The target was a DUF2845 domain-containing protein from Geopsychrobacteraceae, or possibly one domain of it: MKTAFFYILTAVVLSLPATDSFALRCGSKLVAEGDYKYKVLLACGPPVSREVIGYIDREQRDERIRVMKIEEWIIKSNNVYYRLEFEGNVLVNVDWVDRQ

The starting design was a 69-residue minibinder: QIAEEIEQQIRELREQLEELEQILRNENPAVTTRSKGAGSSVIAVIYEEIIEIQEQLEDYEELLELLKD

A model of the two together, with the target as the first chain:
């Protein structure tokens, strides 16, 4: 019975959902998915590069309506380059550029 | 409905604009002009973002007008 309790405790820890937002640290400040673009600017400063990479469109009655921009930023932090993706002004993805 | 989605975006942009304007008030020019000059790049970043948000608001308001027609 005591060994079953041990297994249950271990299984709960391992089965916890990986719901952690990916966070980027710029100096002493953190930014994470869900943060507004201005928070990233204030924490990390201007990006090394920024580019509109797409749009979110809605269709209504055979019309395509552009409702949002998808923007990519490249940010250098601690000698590492990060690729940030925004939908409108909301950070939705952070990834490492140098992933091998 | 698309119009409701756009109105929600406008509300979020106005919230962000209000936050940035409050940050700008706290970075009073008199406080930043005589110190070590550290505040000037923060102020520039805030102004650039405010302009960008105002442009987005203008675009969304124009889009709402088209949806009414």
């Amino acid at each position: 019975m005591k060994t079953a309790f041990f297994y249950i405790l271990t299984a709960v820890v391992l089965s916890l959902p990986a719901t952690d937002s990916f966070a980027l640290r710029c100096g002493s400040k953190l930014v994470a998915e869900g943060d507004y673009k201005y928070k990233v600017l204030l924490a990390c400063g201007p990006p090394v590069s920024r580019e509109v990479i797409g749009y979110i469109d809605r269709e209504q009655r055979d019309e395509r309506i552009r409702v949002m921009k998808i923007e990519e930023w490249i940010i250098k932090s601690n000698n590492v380059y990060y690729r940030l993706e925004f939908e409108g002004n909301v950070l939705v993805n952070v990834d490492w550029v140098d992933r091998q | 409905q698309i119009a409701e989605e756009i109105e929600q975006q406008i509300r979020e942009l106005r919230e962000q604009l209000e936050e940035l304007e409050q940050i700008l008030r706290n970075e009073n020019p008199a406080v930043t002009t005589r110190s070590k000059g550290a505040g000037s790049s923060v102020i520039a970043v805030i102004y650039e973002e405010i302009i960008e948000i105002q442009e987005q608001l203008e675009d969304y308001e124009e889009l709402l007008e088209l949806l009414k027609d």

The binder's first and third helices lay across the site. On the target, this took in a helix bearing Y38, L41 and L42, loop residues such as Y36, P46 and N89, and strands carrying R50, R58 and I65 through M68.

All structures and binding effects here were computed, so however believable, they remain unmeasured. Each variant was built from and compared with the current lead, initially the starting design. Mutations always refer to the binder.

## Variant 1: V45M and D59Y

In helix 3, V45 rested on target L41, while D59 had no consistent partner. The pair was predicted to stabilize the complex and became the current lead. M45 reached beyond target L41 to G45 and P46, and Y59 hydrogen-bonded to the backbone of target R66. Both longer side chains found new contacts, so either could have helped.

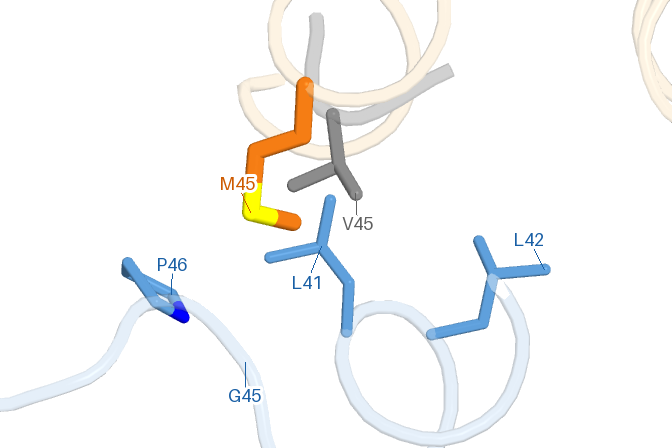
V45M beside target L41, G45 and P46, with the old side chain gray, the new one orange and target residues blue. These views use one predicted model apiece and draw its polar contacts as dashes; the text counts only contacts that most of the models share.

## Variant 2: Q16F and Q56N

Q16, in helix 1, lay against target Y36 and Y38, and Q56, in helix 3, hydrogen-bonded to target N89. Strong destabilization was predicted, and the lead stayed. F16 kept both tyrosines and added target N89, but N56 lost the hydrogen bond, perhaps being too short. Binder Q9 also left target M68.

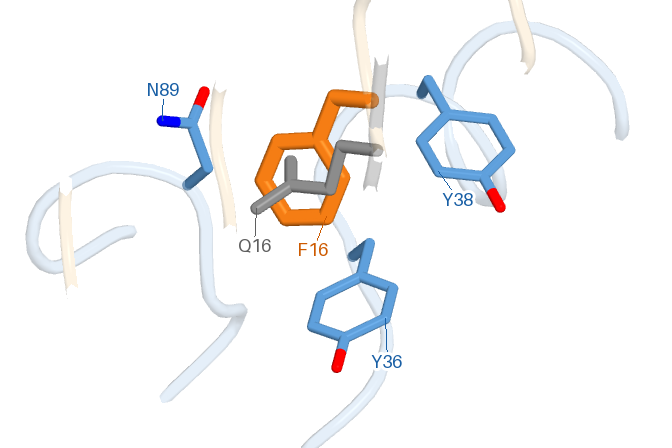
Q16F with target Y36, Y38 and N89.

## Variant 3: Q16W and Y59M

This variant replaced Q16, beside the target's two tyrosines, and Y59, bonded to the target backbone. It was predicted to destabilize the complex severely. No reliable binding arrangement emerged, leaving the cause uncertain, though tryptophan may have been too bulky and methionine lacks tyrosine's hydroxyl.

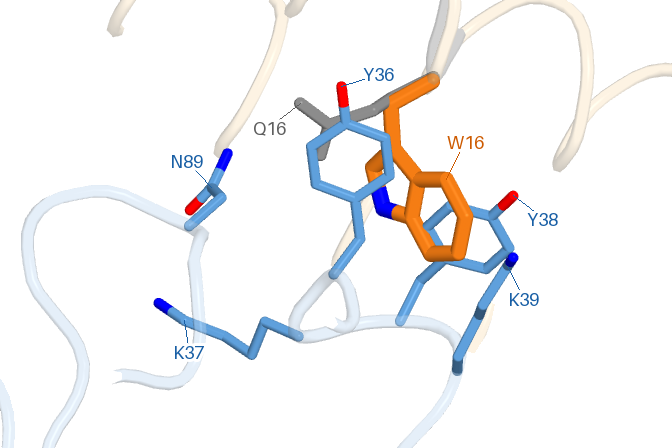
Q16W near target Y36, Y38 and N89, with the variant laid onto the earlier design's pose.

## Variant 4: E52Q and L63K

In helix 3, E52 formed a salt bridge with target R50, and L63 leaned on target I65. The modelled complex was far less stable. Q52 only grazed target K69, K63 found no lasting partner, and binder I6, Q9 and I46 lost contacts. Removing an acid and adding a base probably suited this arginine- and lysine-rich surface poorly.

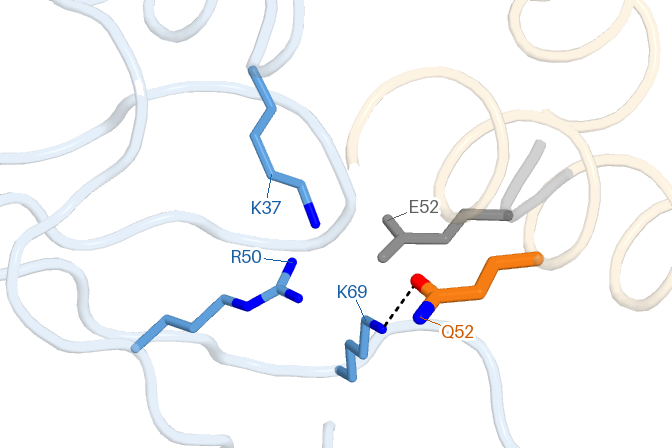
E52Q with target K37, R50 and K69.

## Variant 5: I23E and E52F

I23, in helix 1, brushed target Y38 and L42, while E52 paired with target R50. These mutations were predicted to destabilize the complex greatly. E23 settled against target L42, and F52 made only glancing contacts, although binder E49 took up a bridge to target R50. An acid beside leucine and a ring among charges both looked mismatched.

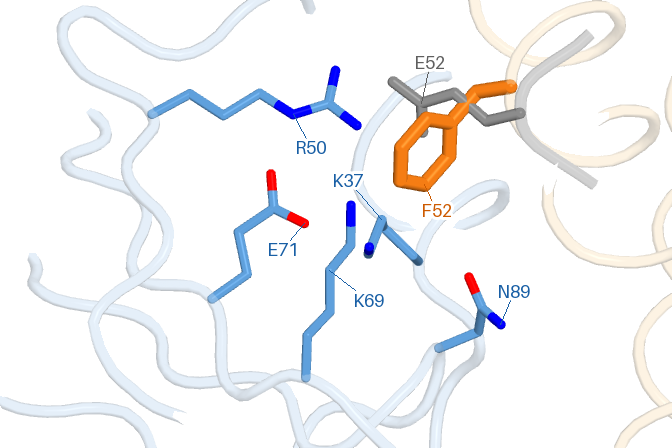
E52F among target K37, R50, K69 and E71.

## Variant 6: L13N and Q16M

L13, in helix 1, hardly reached target N89, and Q16 sat on target Y36 and Y38. The prediction was a less stable complex. N13 hydrogen-bonded to target N89, and M16 touched all three residues. However, binder E19 and Q56 lost their hydrogen bonds to target Y38 and N89, possibly offsetting the gains.

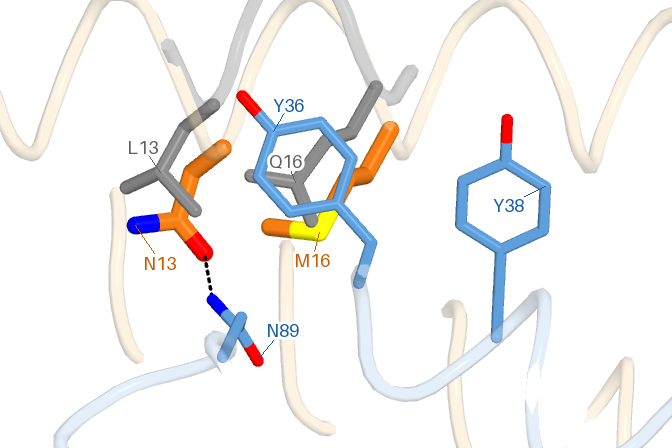
Q16M and L13N with target Y36, Y38 and N89.

## Variant 7: L13T and E19W

L13 skimmed target N89, while E19, further along helix 1, lay against and hydrogen-bonded to target Y38. A large loss of stability was predicted, with no dependable pose. Threonine is a poor helix former and tryptophan is bulky, but no contacts were available to test either explanation.

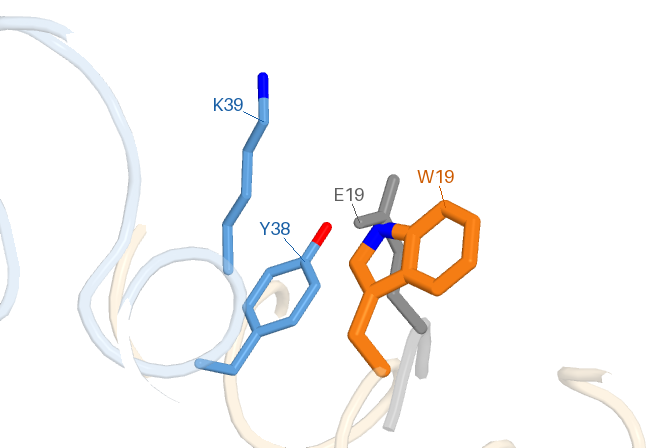
E19W near target Y38 and K39.

## Variant 8: I2Y and Y60V

I2, at the start of helix 1, touched target R58 and Q60. Y60, in helix 3, packed against target V67 and hydrogen-bonded to its backbone. Replacing both was predicted to destabilize the complex sharply, and the binder could not be placed with confidence. Valine's side chain cannot form that bond, which may have contributed.

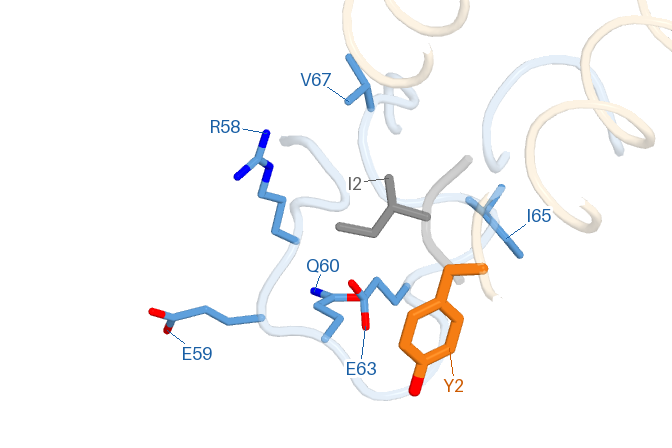
I2Y with target R58, Q60, I65 and V67.

## Variant 9: E5R and D69Q

E5, in helix 1, made a salt bridge with target R58, whereas the terminal D69 had no regular contact. This pair was predicted to destabilize the complex. Q69 remained unengaged, but R5 put a positive charge beside target R58, making repulsion the likelier cause. Binder I6 and Q9 also lost their packing.

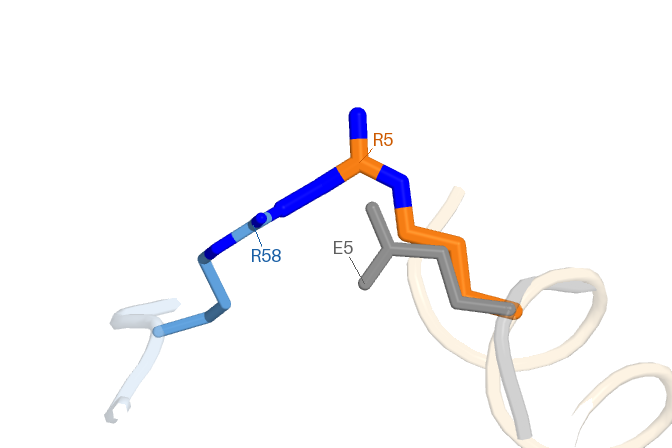
E5R beside target R58.

## Variant 10: E5Q and I53T

E5 paired with target R58, and I53, in helix 3, lightly touched target N89. Predicted stability fell steeply, and no trustworthy pose was found. Neutralizing E5 may have removed an anchor, though threonine could also have weakened the binder's helix.

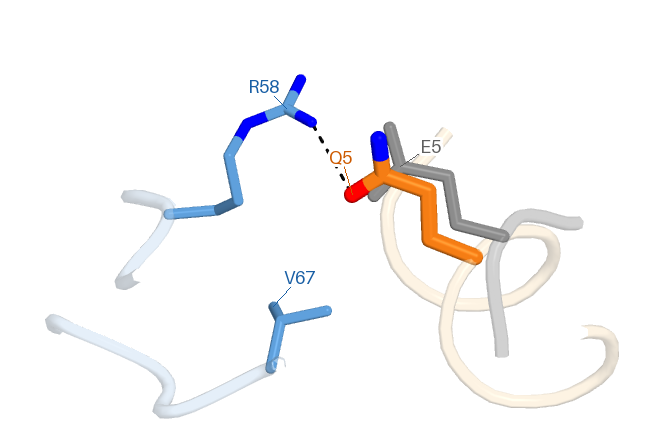
E5Q with target R58 and V67.

## Variant 11: E49M

E49, in helix 3, lay against target Y38. This single mutation was predicted to stabilize the complex, giving a new current lead. M49 contacted target K37, Y38, L41 and W73, and binder M45 gained target P47 and W73. Flexible, nonpolar methionine probably suited this largely hydrophobic patch better than a charge did, outweighing losses such as binder E19's hydrogen bond.

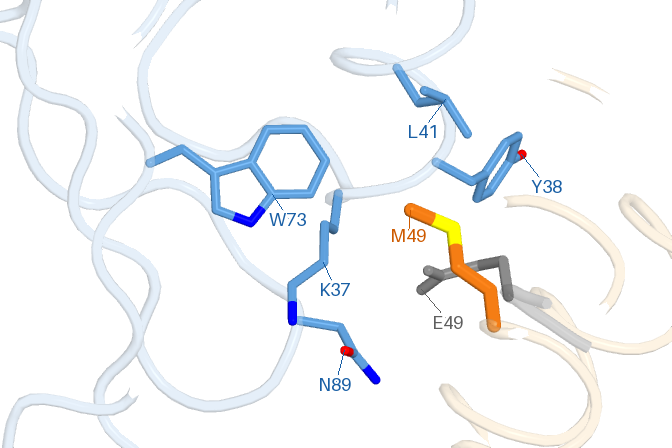
E49M among target K37, Y38, L41 and W73.

## Variant 12: E19W and I23M

Both E19 and I23 now rested on target Y38. With them replaced, the complex was predicted to be less stable. W19 stayed on that tyrosine, while M23 moved to target L42. Extra bulk brought no apparent benefit, but the contacts did not clearly explain the decline.

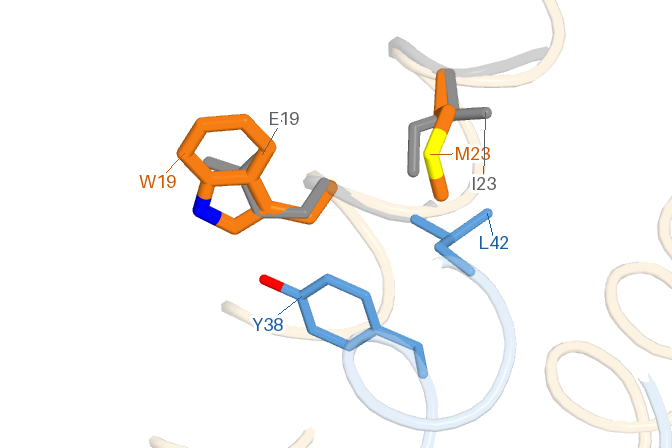
I23M and E19W with target Y38 and L42.

## Variant 13: V42Y

V42, early in helix 3, touched target L41 and P46. Predicted stability was essentially unchanged, so the lead was kept. Y42 lay on target L42 instead. Binder I46 regained that leucine too, while M45 lost target P47 and W73, suggesting a roughly even trade.

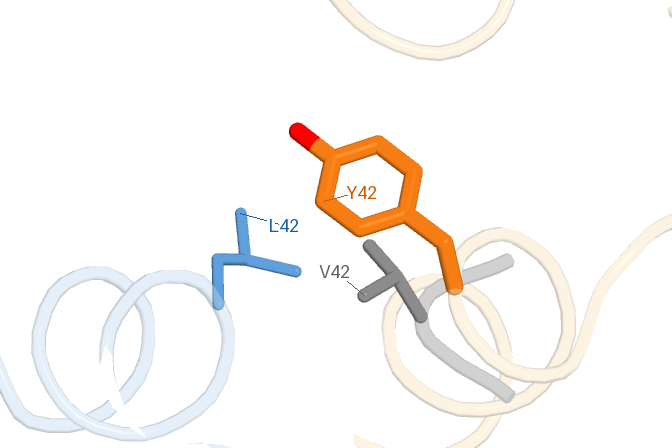
V42Y beside target L42, with the old binder laid onto the new pose.

## Variant 14: E19Q and E52F

E19 sat against target Y38, and E52 bridged to target R50. The variant was predicted to destabilize the complex heavily. Q19 kept its contact, F52 leaned on target K69, and binder Q56 lost its bond to target N89. This third setback involving position 52 suggested that an acid suited its basic surroundings.

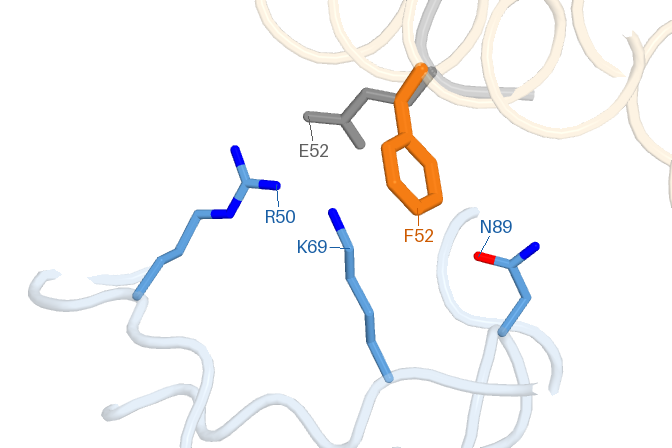
E52F with target R50, K69 and N89.

## Variant 15: I6W and Q16H

In helix 1, I6 just reached target V67, and Q16 lay on target Y36 and Y38. The computed complex was much less stable. H16 kept both tyrosines and hydrogen-bonded to target Y38, but W6 had no stable contact. The binder shifted, perhaps to accommodate the tryptophan, breaking the bridge from binder E5 to target R58.

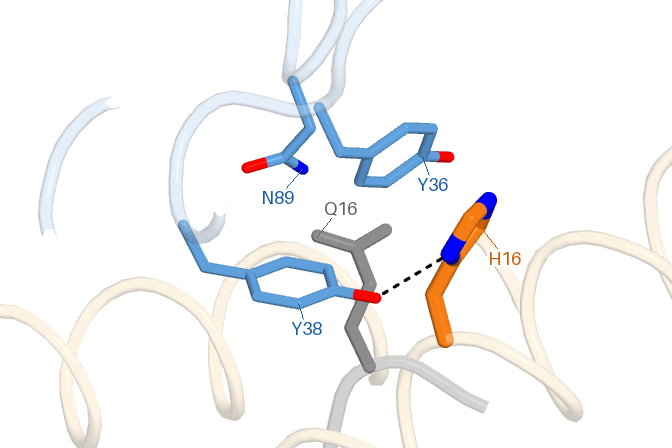
Q16H with target Y36, Y38 and N89.

## Variant 16: Y59F and L67S

Y59 hydrogen-bonded to the backbone of target R66, and L67, late in helix 3, grazed target Q60, R61 and I65. Destabilization was predicted. F59 rested on target V67 without the hydrogen bond, S67 scarcely touched target R61, and binder E52 lost its bridge. The missing hydroxyl was a plausible cause, though it was not tested alone.

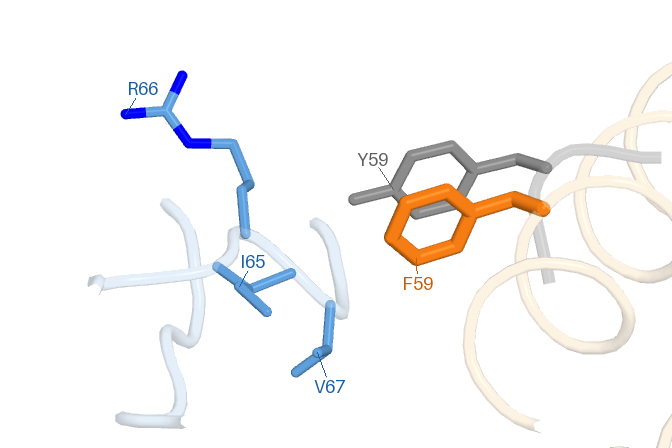
Y59F with target I65, R66 and V67.

## Variant 17: E19G and L63I

E19 contacted target Y38, and L63 contacted target I65. The pair was predicted to leave stability about the same and was not adopted. I63 preserved the hydrophobic contact, while G19 nearly lost its own. Binder E52 and Q56 lost their polar bonds, but gains such as binder E15's hydrogen bond to target Y36 may have compensated.

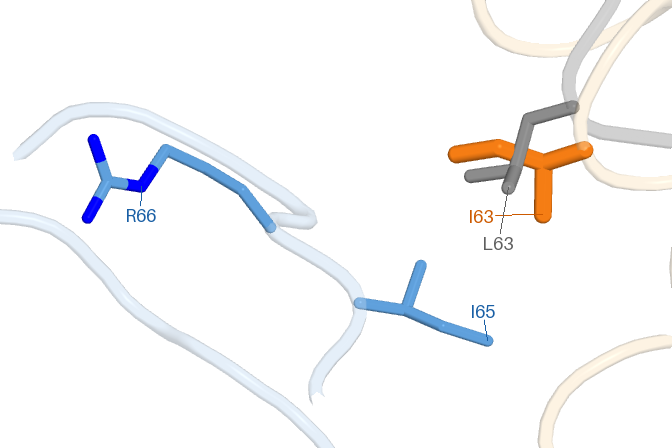
L63I with target I65 and R66.

## Variant 18: E19L and E48R

E19 lay on target Y38, while E48, in helix 3, formed a salt bridge with target R50. Together the mutations were predicted to destabilize the complex. L19 held its contact, but R48 brought like charges together, probably repelling target R50. Nearby, binder M45 lost target P46 and P47, and M49 lost target W73.

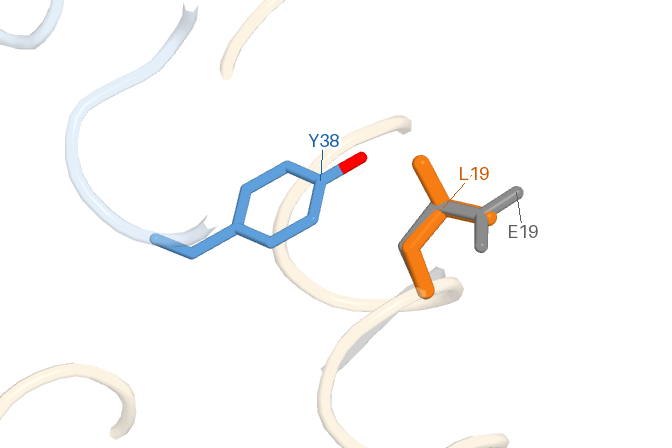
E19L beside target Y38.

## Variant 19: A38R and S41E

A38, in the loop before helix 3, had no persistent contact, and S41, within that helix, only brushed target P46. This variant was predicted to stabilize the complex and became the current lead. Binder R38 and E41 both packed against target P46, probably through their longer carbon chains. The gain came even though binder E52 and Q56 lost their bonds to target R50 and N89.

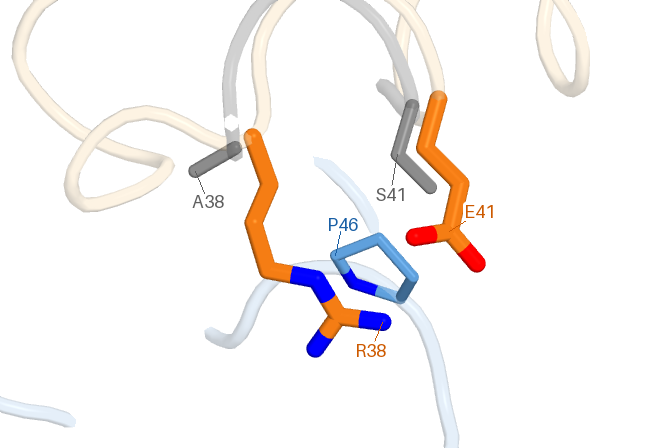
S41E and A38R beside target P46.

## The final design

The best design overall carried A38R, S41E, V45M, E49M and D59Y: QIAEEIEQQIRELREQLEELEQILRNENPAVTTRSKGRGSEVIAMIYEMIIEIQEQLEYYEELLELLKD

It was predicted to form a far more stable complex than the starting design, with a confidently modelled interface.

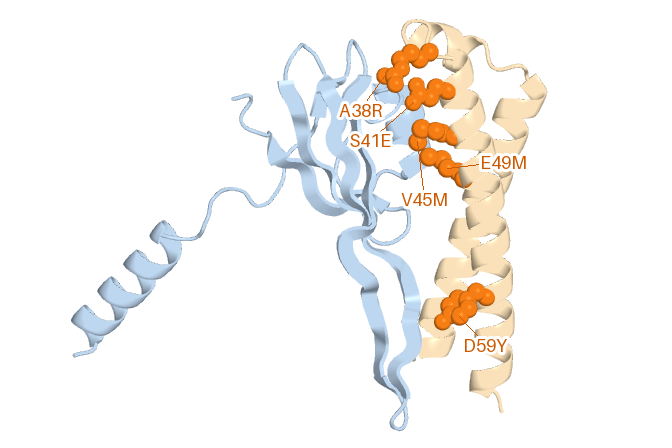
The final complex, with the target pale blue, the binder pale orange and side chains that differ from the start as orange spheres.

## What this target wants

The predictions favored flexible, nonpolar side chains at binder positions 45 and 49, covering target L41, W73 and their neighbors. Only E49M was shown to help by itself. Long side chains at binder positions 38 and 41, together with V42, extended the interface over target P46.

Along the target's strands, the models favored tyrosines at binder positions 59 and 60 for backbone hydrogen bonds, and leucine or isoleucine at 63 against target I65. Binder I2 and Q9 added packing, while Q16, E19, L20 and I23 surrounded target Y38. Every variant replacing Q16 fared worse, although each carried a second mutation.

Acids were preferred at binder positions 5 and 48, facing target R58 and R50. Binder E52 also looked worth keeping, though its salt bridge was dispensable. The predictions argued against placing positive charges opposite those arginines, adding large aromatic residues to helix 1, or putting a charge on the hydrophobic contact at binder position 63.